User: The target is an oxidoreductase molybdopterin-binding domain-containing protein from Burkholderiaceae.

Target sequence: MELAHSIPVRSALLDGPVVEIGGAVERPLTLDLAALREFARASIEPFDLVCFSTGRYIRPMGSYRGVQVRVLLDAAGVRRPGNTDFKRTVFLAQAHDGYAVTFSWHELFNTAIGAQVIVAYECEDRELGVEDGLPVLVSGADTVHAPRHMKRLVRVDAHILGQPHR

Starting binder: MSAAYELDREMEEILQRYLREVRRAPSSEFQRIFRRAERELEEAFRRYAPRLSGLQRHDAEDLIDAMLRQVVEAIEEILEERQ

This is the structural model for those sequences.
């Protein structure tokens, strides 16, 4: 059963879930579920969902399975026009309703956190449906999971921050 | 108190009312009860949303989903008992 409290920005134009990988990448990607499933599958340990703002226990979540965001970014080819650009690169993940979170290049590629950041299409051996928020972004290493537990992820864009001002 | 705590309390009161209603209702009413619970929780959220940050709204959405799952679980339990 899906909760709809915001107007979908792009969902009315799509037949099913599509995740776009873009921004400062060599090969932008548009990935449906079949494409996501062609990448290596990773699993996230079960966790409890807790409100960041109030501390209220929400519910237990099972083991999510999907594809690591770093794997998708590698396939798109994150741009490095200068030798040090990776030091200033962040990735903006956005949901269908405009909710957005970031990951640094270091989180995804230079820490253990990256192994646990996935675009999930399964949980507990069951395929996720629209009512589950398919596809779900999960960051398994977070101390509090809810802020980066993102239903209906639609895109991840690479941004190189701090470019010289003209 | 903060709008986030006020909304949490209102949604909890809504949930408990619908859990009681499901326990007393004939099975033919369950779909109607569920849809009404969904509408009331979303209407409460909409009233508080202008006073919530983006993160607080995100938290509330997760909580509404969990509360509606509790209503479904109660319905399923009752249907099993009535067999």

All structures and binding effects here are computed, with no experimental measurement behind them. What does D62P/D65N do to the binder?

Reply: This pair is expected to hurt badly. In the starting binder's third helix, D62 rests against target L49 and I58, and D65 forms a salt bridge with target K151. The variant has no reliable bound arrangement. Proline may disrupt the helix, and asparagine lacks the charge for the bridge, but their effects cannot be separated. The starting binder remains the working design.

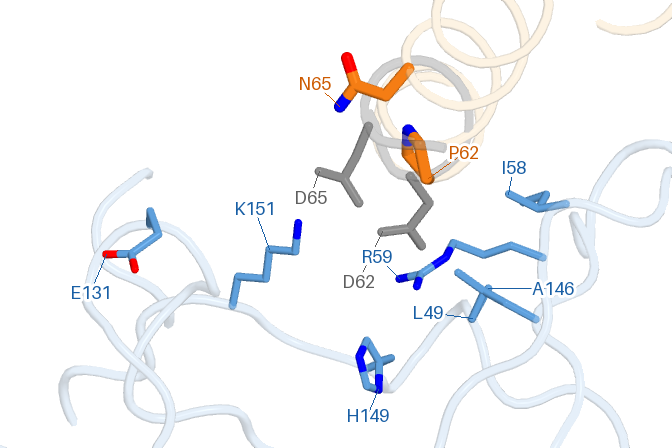
D62P/D65N is shown with old side chains in gray, new ones in orange, and target residues including L49, I58 and K151 in blue. Throughout, dashed lines are the polar contacts of just the one model drawn; some don't hold up in repeat predictions, and the text doesn't count them.

User: What about R69Y?

Reply: It is also expected to hurt greatly, so R69 stays. This third-helix arginine lies against target R59, despite their like charges, and forms a salt bridge with target D132. With tyrosine, the binder's placement becomes uncertain. The attraction to D132 may matter more than any repulsion from R59.

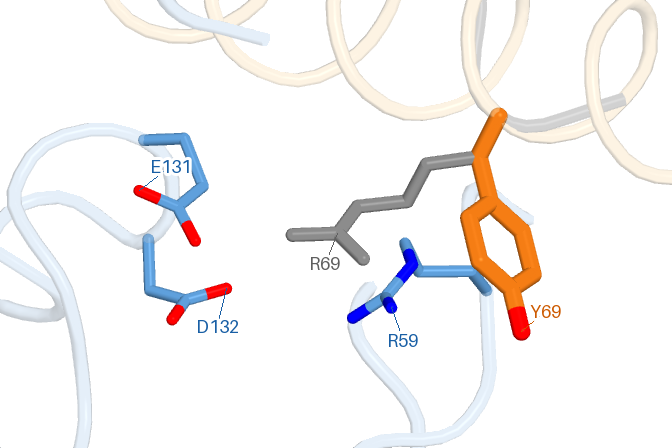
R69Y is overlaid on the earlier design's pose, beside target R59, E131 and D132.

User: How does L55F fare?

Reply: Phenylalanine is expected to hurt, and the working design keeps leucine. Binder L55, in the third helix, sits against target F52 and P147. The ring retains those contacts and adds target S53, so the contacts alone do not explain the setback. Leucine's shape may simply fit this hydrophobic patch better.

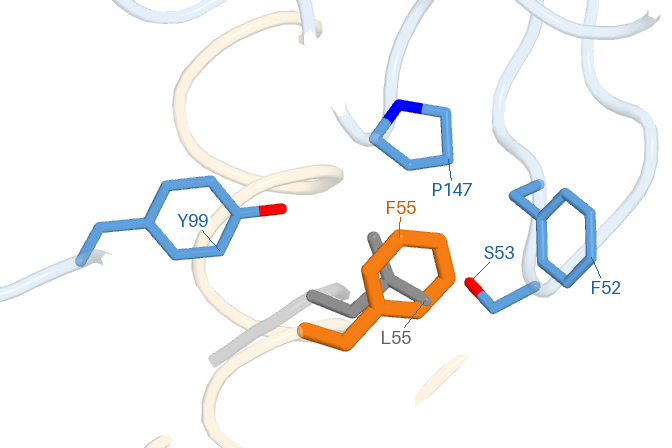
L55F appears with target F52, S53, Y99 and P147.

User: And R39A?

Reply: Essentially no change is expected. Binder position 39 is in the second helix, and neither arginine nor alanine makes a lasting target contact there. The substitution is not carried forward.

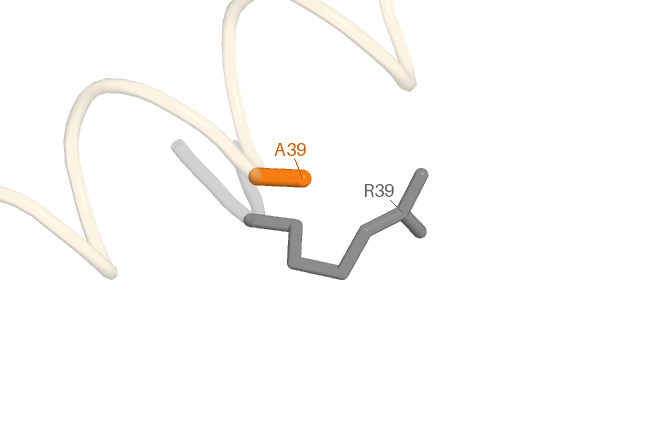
R39A is shown with no target residue near enough to draw.

User: What happens with F45I?

Reply: It is expected to be neutral, so F45 stays. Neither side chain at this second-helix position steadily touches the target, but the binder shifts. Its F34 meets target P8, while its R35 and E38 hydrogen-bond to the backbones of target V9 and S11, respectively. Binder E61 moves away from the like-charged target D97, and binder D62 loses contact with target I58. These changes bring no apparent net benefit.

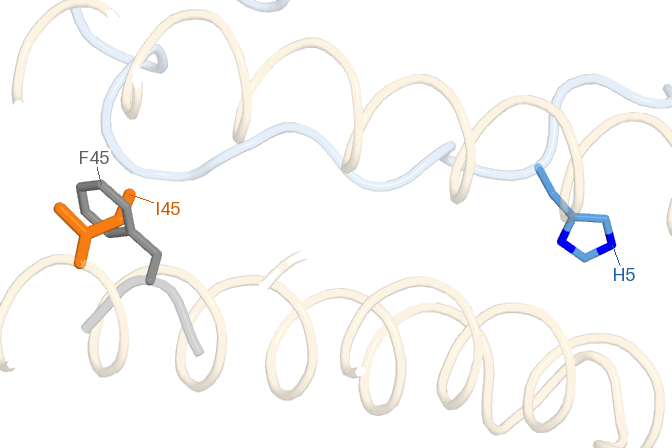
F45I is drawn alongside target H5.

User: What is the effect of A66G?

Reply: This substitution is expected to help, and it enters the working design. In the third helix, binder A66 presses against target I58 and R59, whereas glycine only grazes them. The binder shifts, and its D62 loses contact with target I58. Glycine usually destabilizes helices, and the contacts offer no clear reason for the gain, though removing the methyl group may let the helix settle more comfortably.

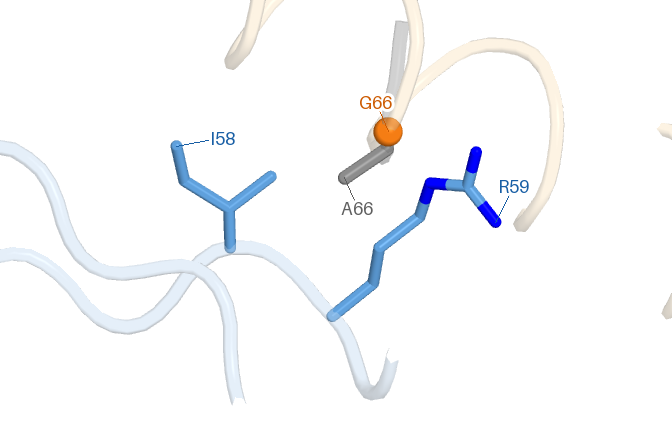
A66G is shown beside target I58 and R59.

User: How about D8E/E76K?

Reply: Together they are expected to help, and both join A66G in the working design. In the first helix, binder D8 touches target R56 and forms a salt bridge with it. The longer E8 still touches R56, without the bridge, and also rests against and hydrogen-bonds to target T54. Binder position 76, in the third helix, has no persistent target contact before or after. Glutamate's reach is a plausible explanation, but the charge reversal could contribute, so neither gets sole credit.

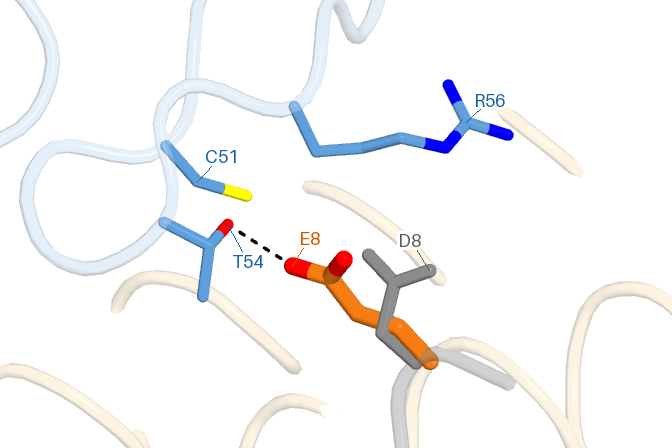
D8E appears with target C51, T54 and R56.

User: What does L63Q do?

Reply: It is expected to hurt severely. Binder L63, in the third helix, lies against target R56, and with glutamine no dependable complex emerges. Arginine's side chain has a hydrocarbon stretch, which leucine probably covers better than a polar amide can. L63 stays.

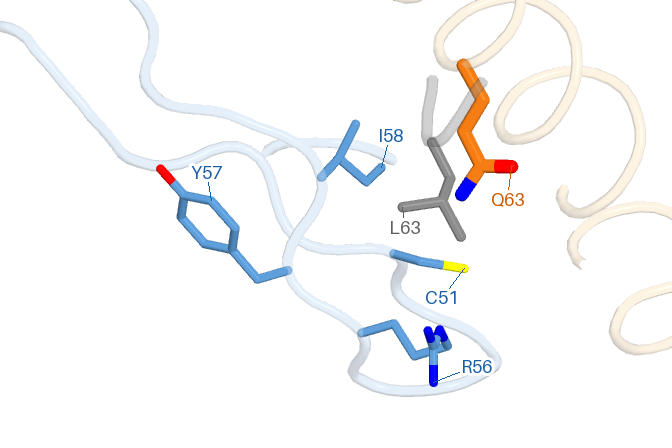
L63Q is drawn among target C51, R56, Y57 and I58.

User: And D59F/G66M?

Reply: These third-helix substitutions are expected to hurt a great deal, and neither is kept. Binder D59 nestles against target C51 and F52, hydrogen-bonding to the backbones of F52 and S53 and to the S53 side chain. Binder G66 just brushes target I58 and R59. The variant cannot be placed with confidence. Phenylalanine cannot make aspartate's hydrogen bonds, and methionine may crowd its neighbors, so either or both could be responsible.

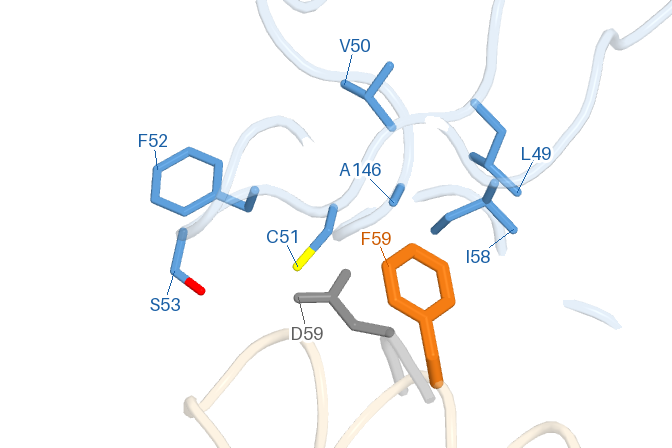
D59F is shown with target residues including C51, F52 and S53.

User: What comes of E8I/Q70N?

Reply: The combination is expected to hurt sharply, leaving the working design as it is. Binder E8 contacts target T54 and R56, and Q70, in the third helix, lightly touches target I58. After the substitutions, the binding geometry is unresolved. Isoleucine's side chain cannot hydrogen-bond to T54, which may explain the loss, though shortening Q70 could also matter.

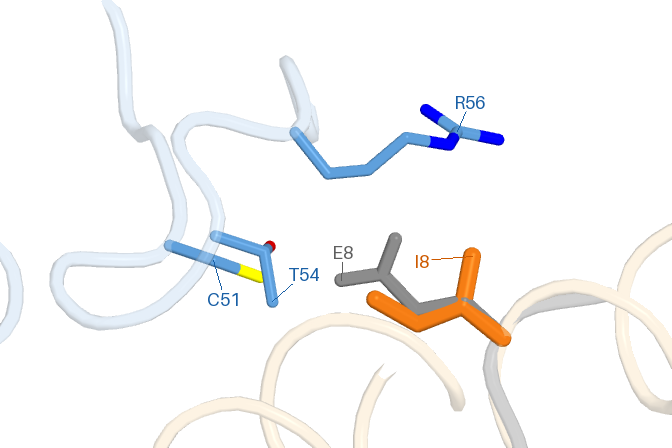
E8I is superimposed on the earlier design's pose, with target C51, T54 and R56.

User: What about D65V?

Reply: Valine is expected to hurt badly, so D65 remains. In the working design, this aspartate forms salt bridges with target R59 and K151, whereas valine only skims target M1 and R59. Binder D62 picks up a bridge to K151, but binder R69 loses its bridge to target D132. This positively charged part of the target appears to favor an acid at position 65.

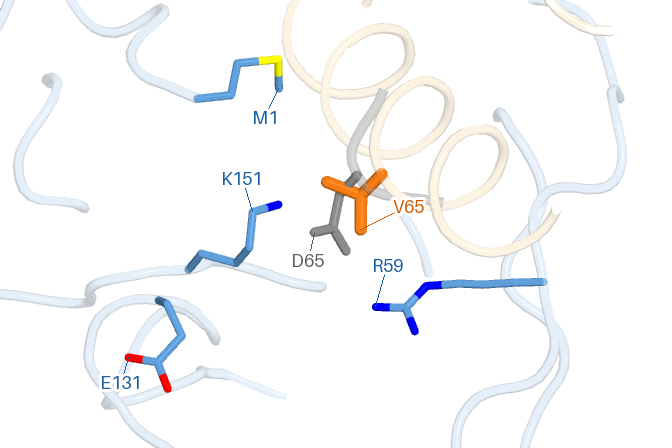
D65V appears beside target M1, R59, E131 and K151.

User: How does a design with Q56P compare?

Reply: That change is expected to hurt greatly and is dropped. Binder Q56 makes only glancing contact with target S53, yet the proline variant has no trustworthy placement. Proline lacks the backbone hydrogen used in helical bonding, so it may distort the third helix near binder L55, H58 and D59.

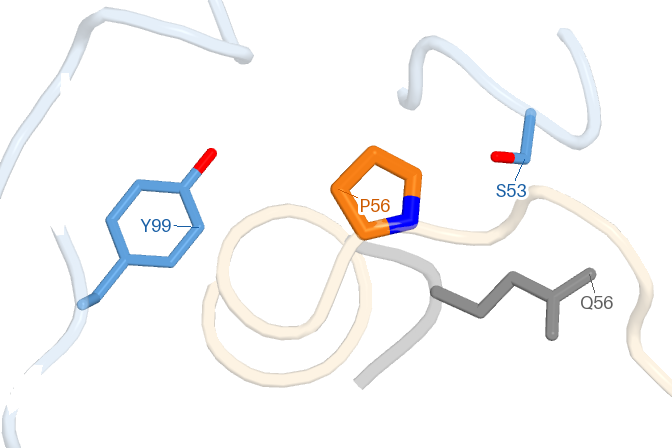
Q56P is shown with target S53 and Y99.

User: What does D59Q do?

Reply: It is expected to hurt severely, and D59 stays. Aspartate hydrogen-bonds to the target loop at F52 and S53, while glutamine leaves the bound arrangement in doubt. Glutamine can form hydrogen bonds but is longer and uncharged, which suggests that this loop needs a short carboxylate and that polarity alone is not enough.

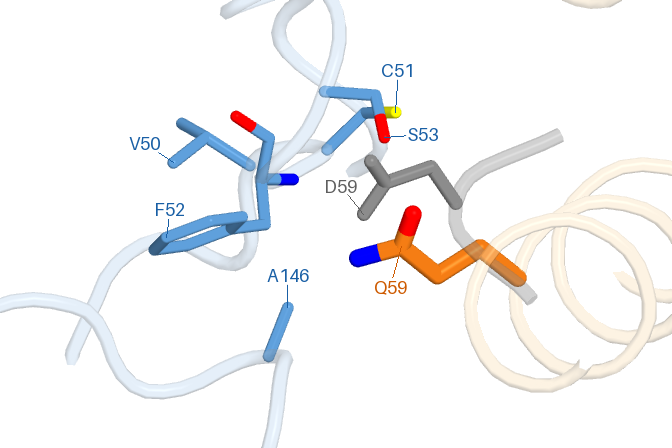
D59Q is drawn with target V50, C51, F52, S53 and A146.

User: And A4Y?

Reply: Tyrosine here is expected to hurt a great deal, so it is not adopted. Binder A4, in the first helix, scarcely reaches target T54. The ring lies against target C51 and T54, but binder E8 loses both its hydrogen bond and its close contact with T54. The added bulk seems to displace a more useful interaction.

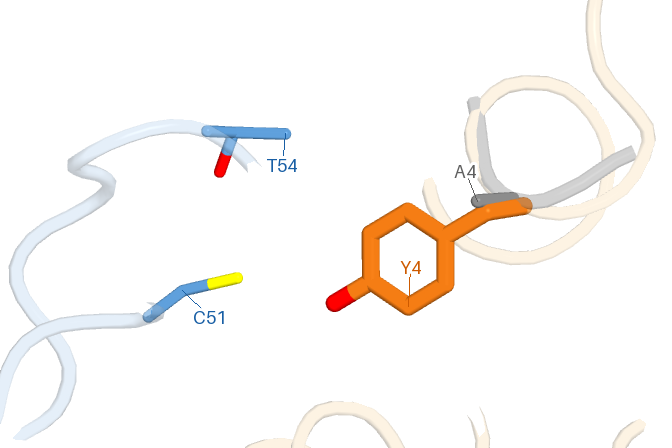
A4Y is shown near target C51 and T54, with the old binder overlaid on the new pose.

User: What happens with D62L?

Reply: Leucine is expected to help, and it joins the working design. Binder D62 rests against target L49, while L62 contacts both L49 and target A146. The neighboring binder L63 gains contacts with target C51 and I58, although binder D65 loses its bridge to target R59. A nonpolar side chain probably suits this patch better than a charge, and leucine also favors a helix, unlike the proline in D62P/D65N.

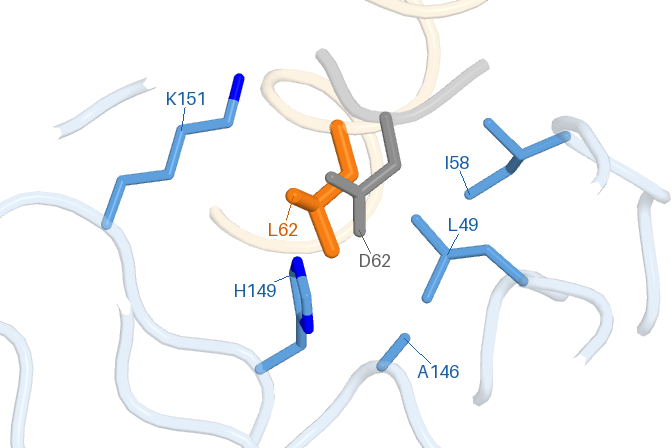
D62L appears among target L49, I58, A146, H149 and K151.

User: How about Q31E?

Reply: It is expected to make little difference, so Q31 stays. This second-helix glutamine faintly touches target S6, and glutamate has no lasting target contact. Binder D65 regains its bridge to target R59 without an overall gain, suggesting that this bridge is not decisive.

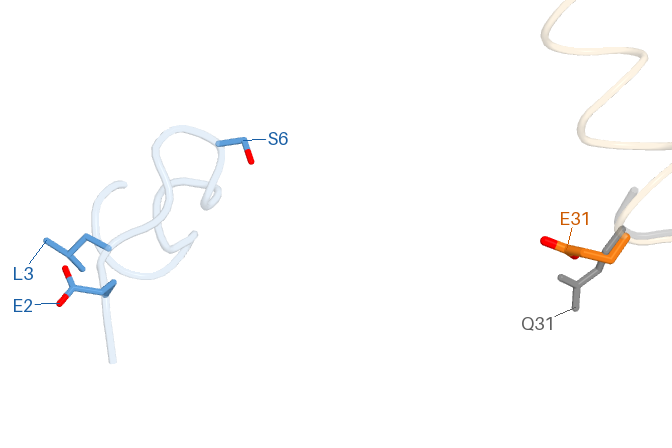
Q31E is shown with target E2, L3 and S6.

User: Which design is best overall, and what does this target want from a binder?

Reply: The best carries D8E/D62L/A66G/E76K. Together these substitutions are expected to help greatly relative to the start, and the interface is predicted with confidence.

Final sequence: MSAAYELEREMEEILQRYLREVRRAPSSEFQRIFRRAERELEEAFRRYAPRLSGLQRHDAELLIDGMLRQVVEAIKEILEERQ

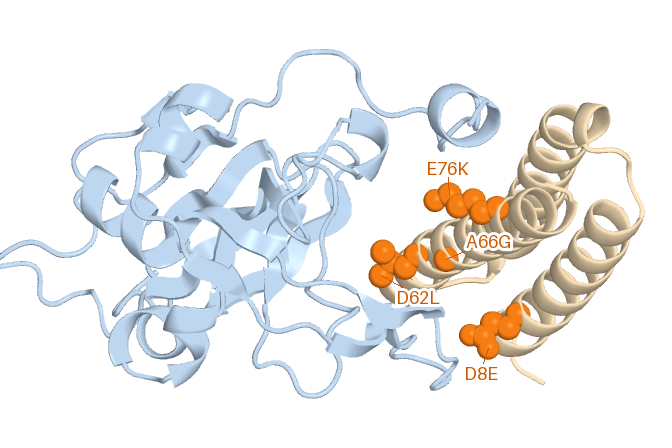
The final complex shows the target in pale blue and the binder in pale orange, with the side chains changed by D8E/D62L/A66G/E76K as orange spheres.

The predictions favor an interface centered on the binder's third helix. A short acid at 59 hydrogen-bonds to the target loop at F52 and S53. Leucines suit the surrounding surface: binder L55 against target F52 and P147, L62 against target L49 and A146, and L63 against target C51, R56 and I58. Charges are favored at binder D65, facing target K151, and R69, although the latter's bridge to target D132 is absent from the final model. Glycine is preferred to alanine at 66. Binder H58 touches target Y99 and hydrogen-bonds to the backbones of target A146 and H149, but no substitution tests it.

On the first helix, the favored design has acids, with E8 reaching target T54 and R56 and E12 bridging to R56. Other modelled contacts, also untested, join binder F34 and R35 to target P8, binder E42 to target R10, and binder V72 to target I7.

The predictions argue against proline in the third helix, the aromatic replacements at binder positions 4, 55 and 69, glutamine at 63, and loss of the aspartates at 59 and 65. They favor side chains that fit without displacing their neighbors, since added contact alone does not ensure a better design.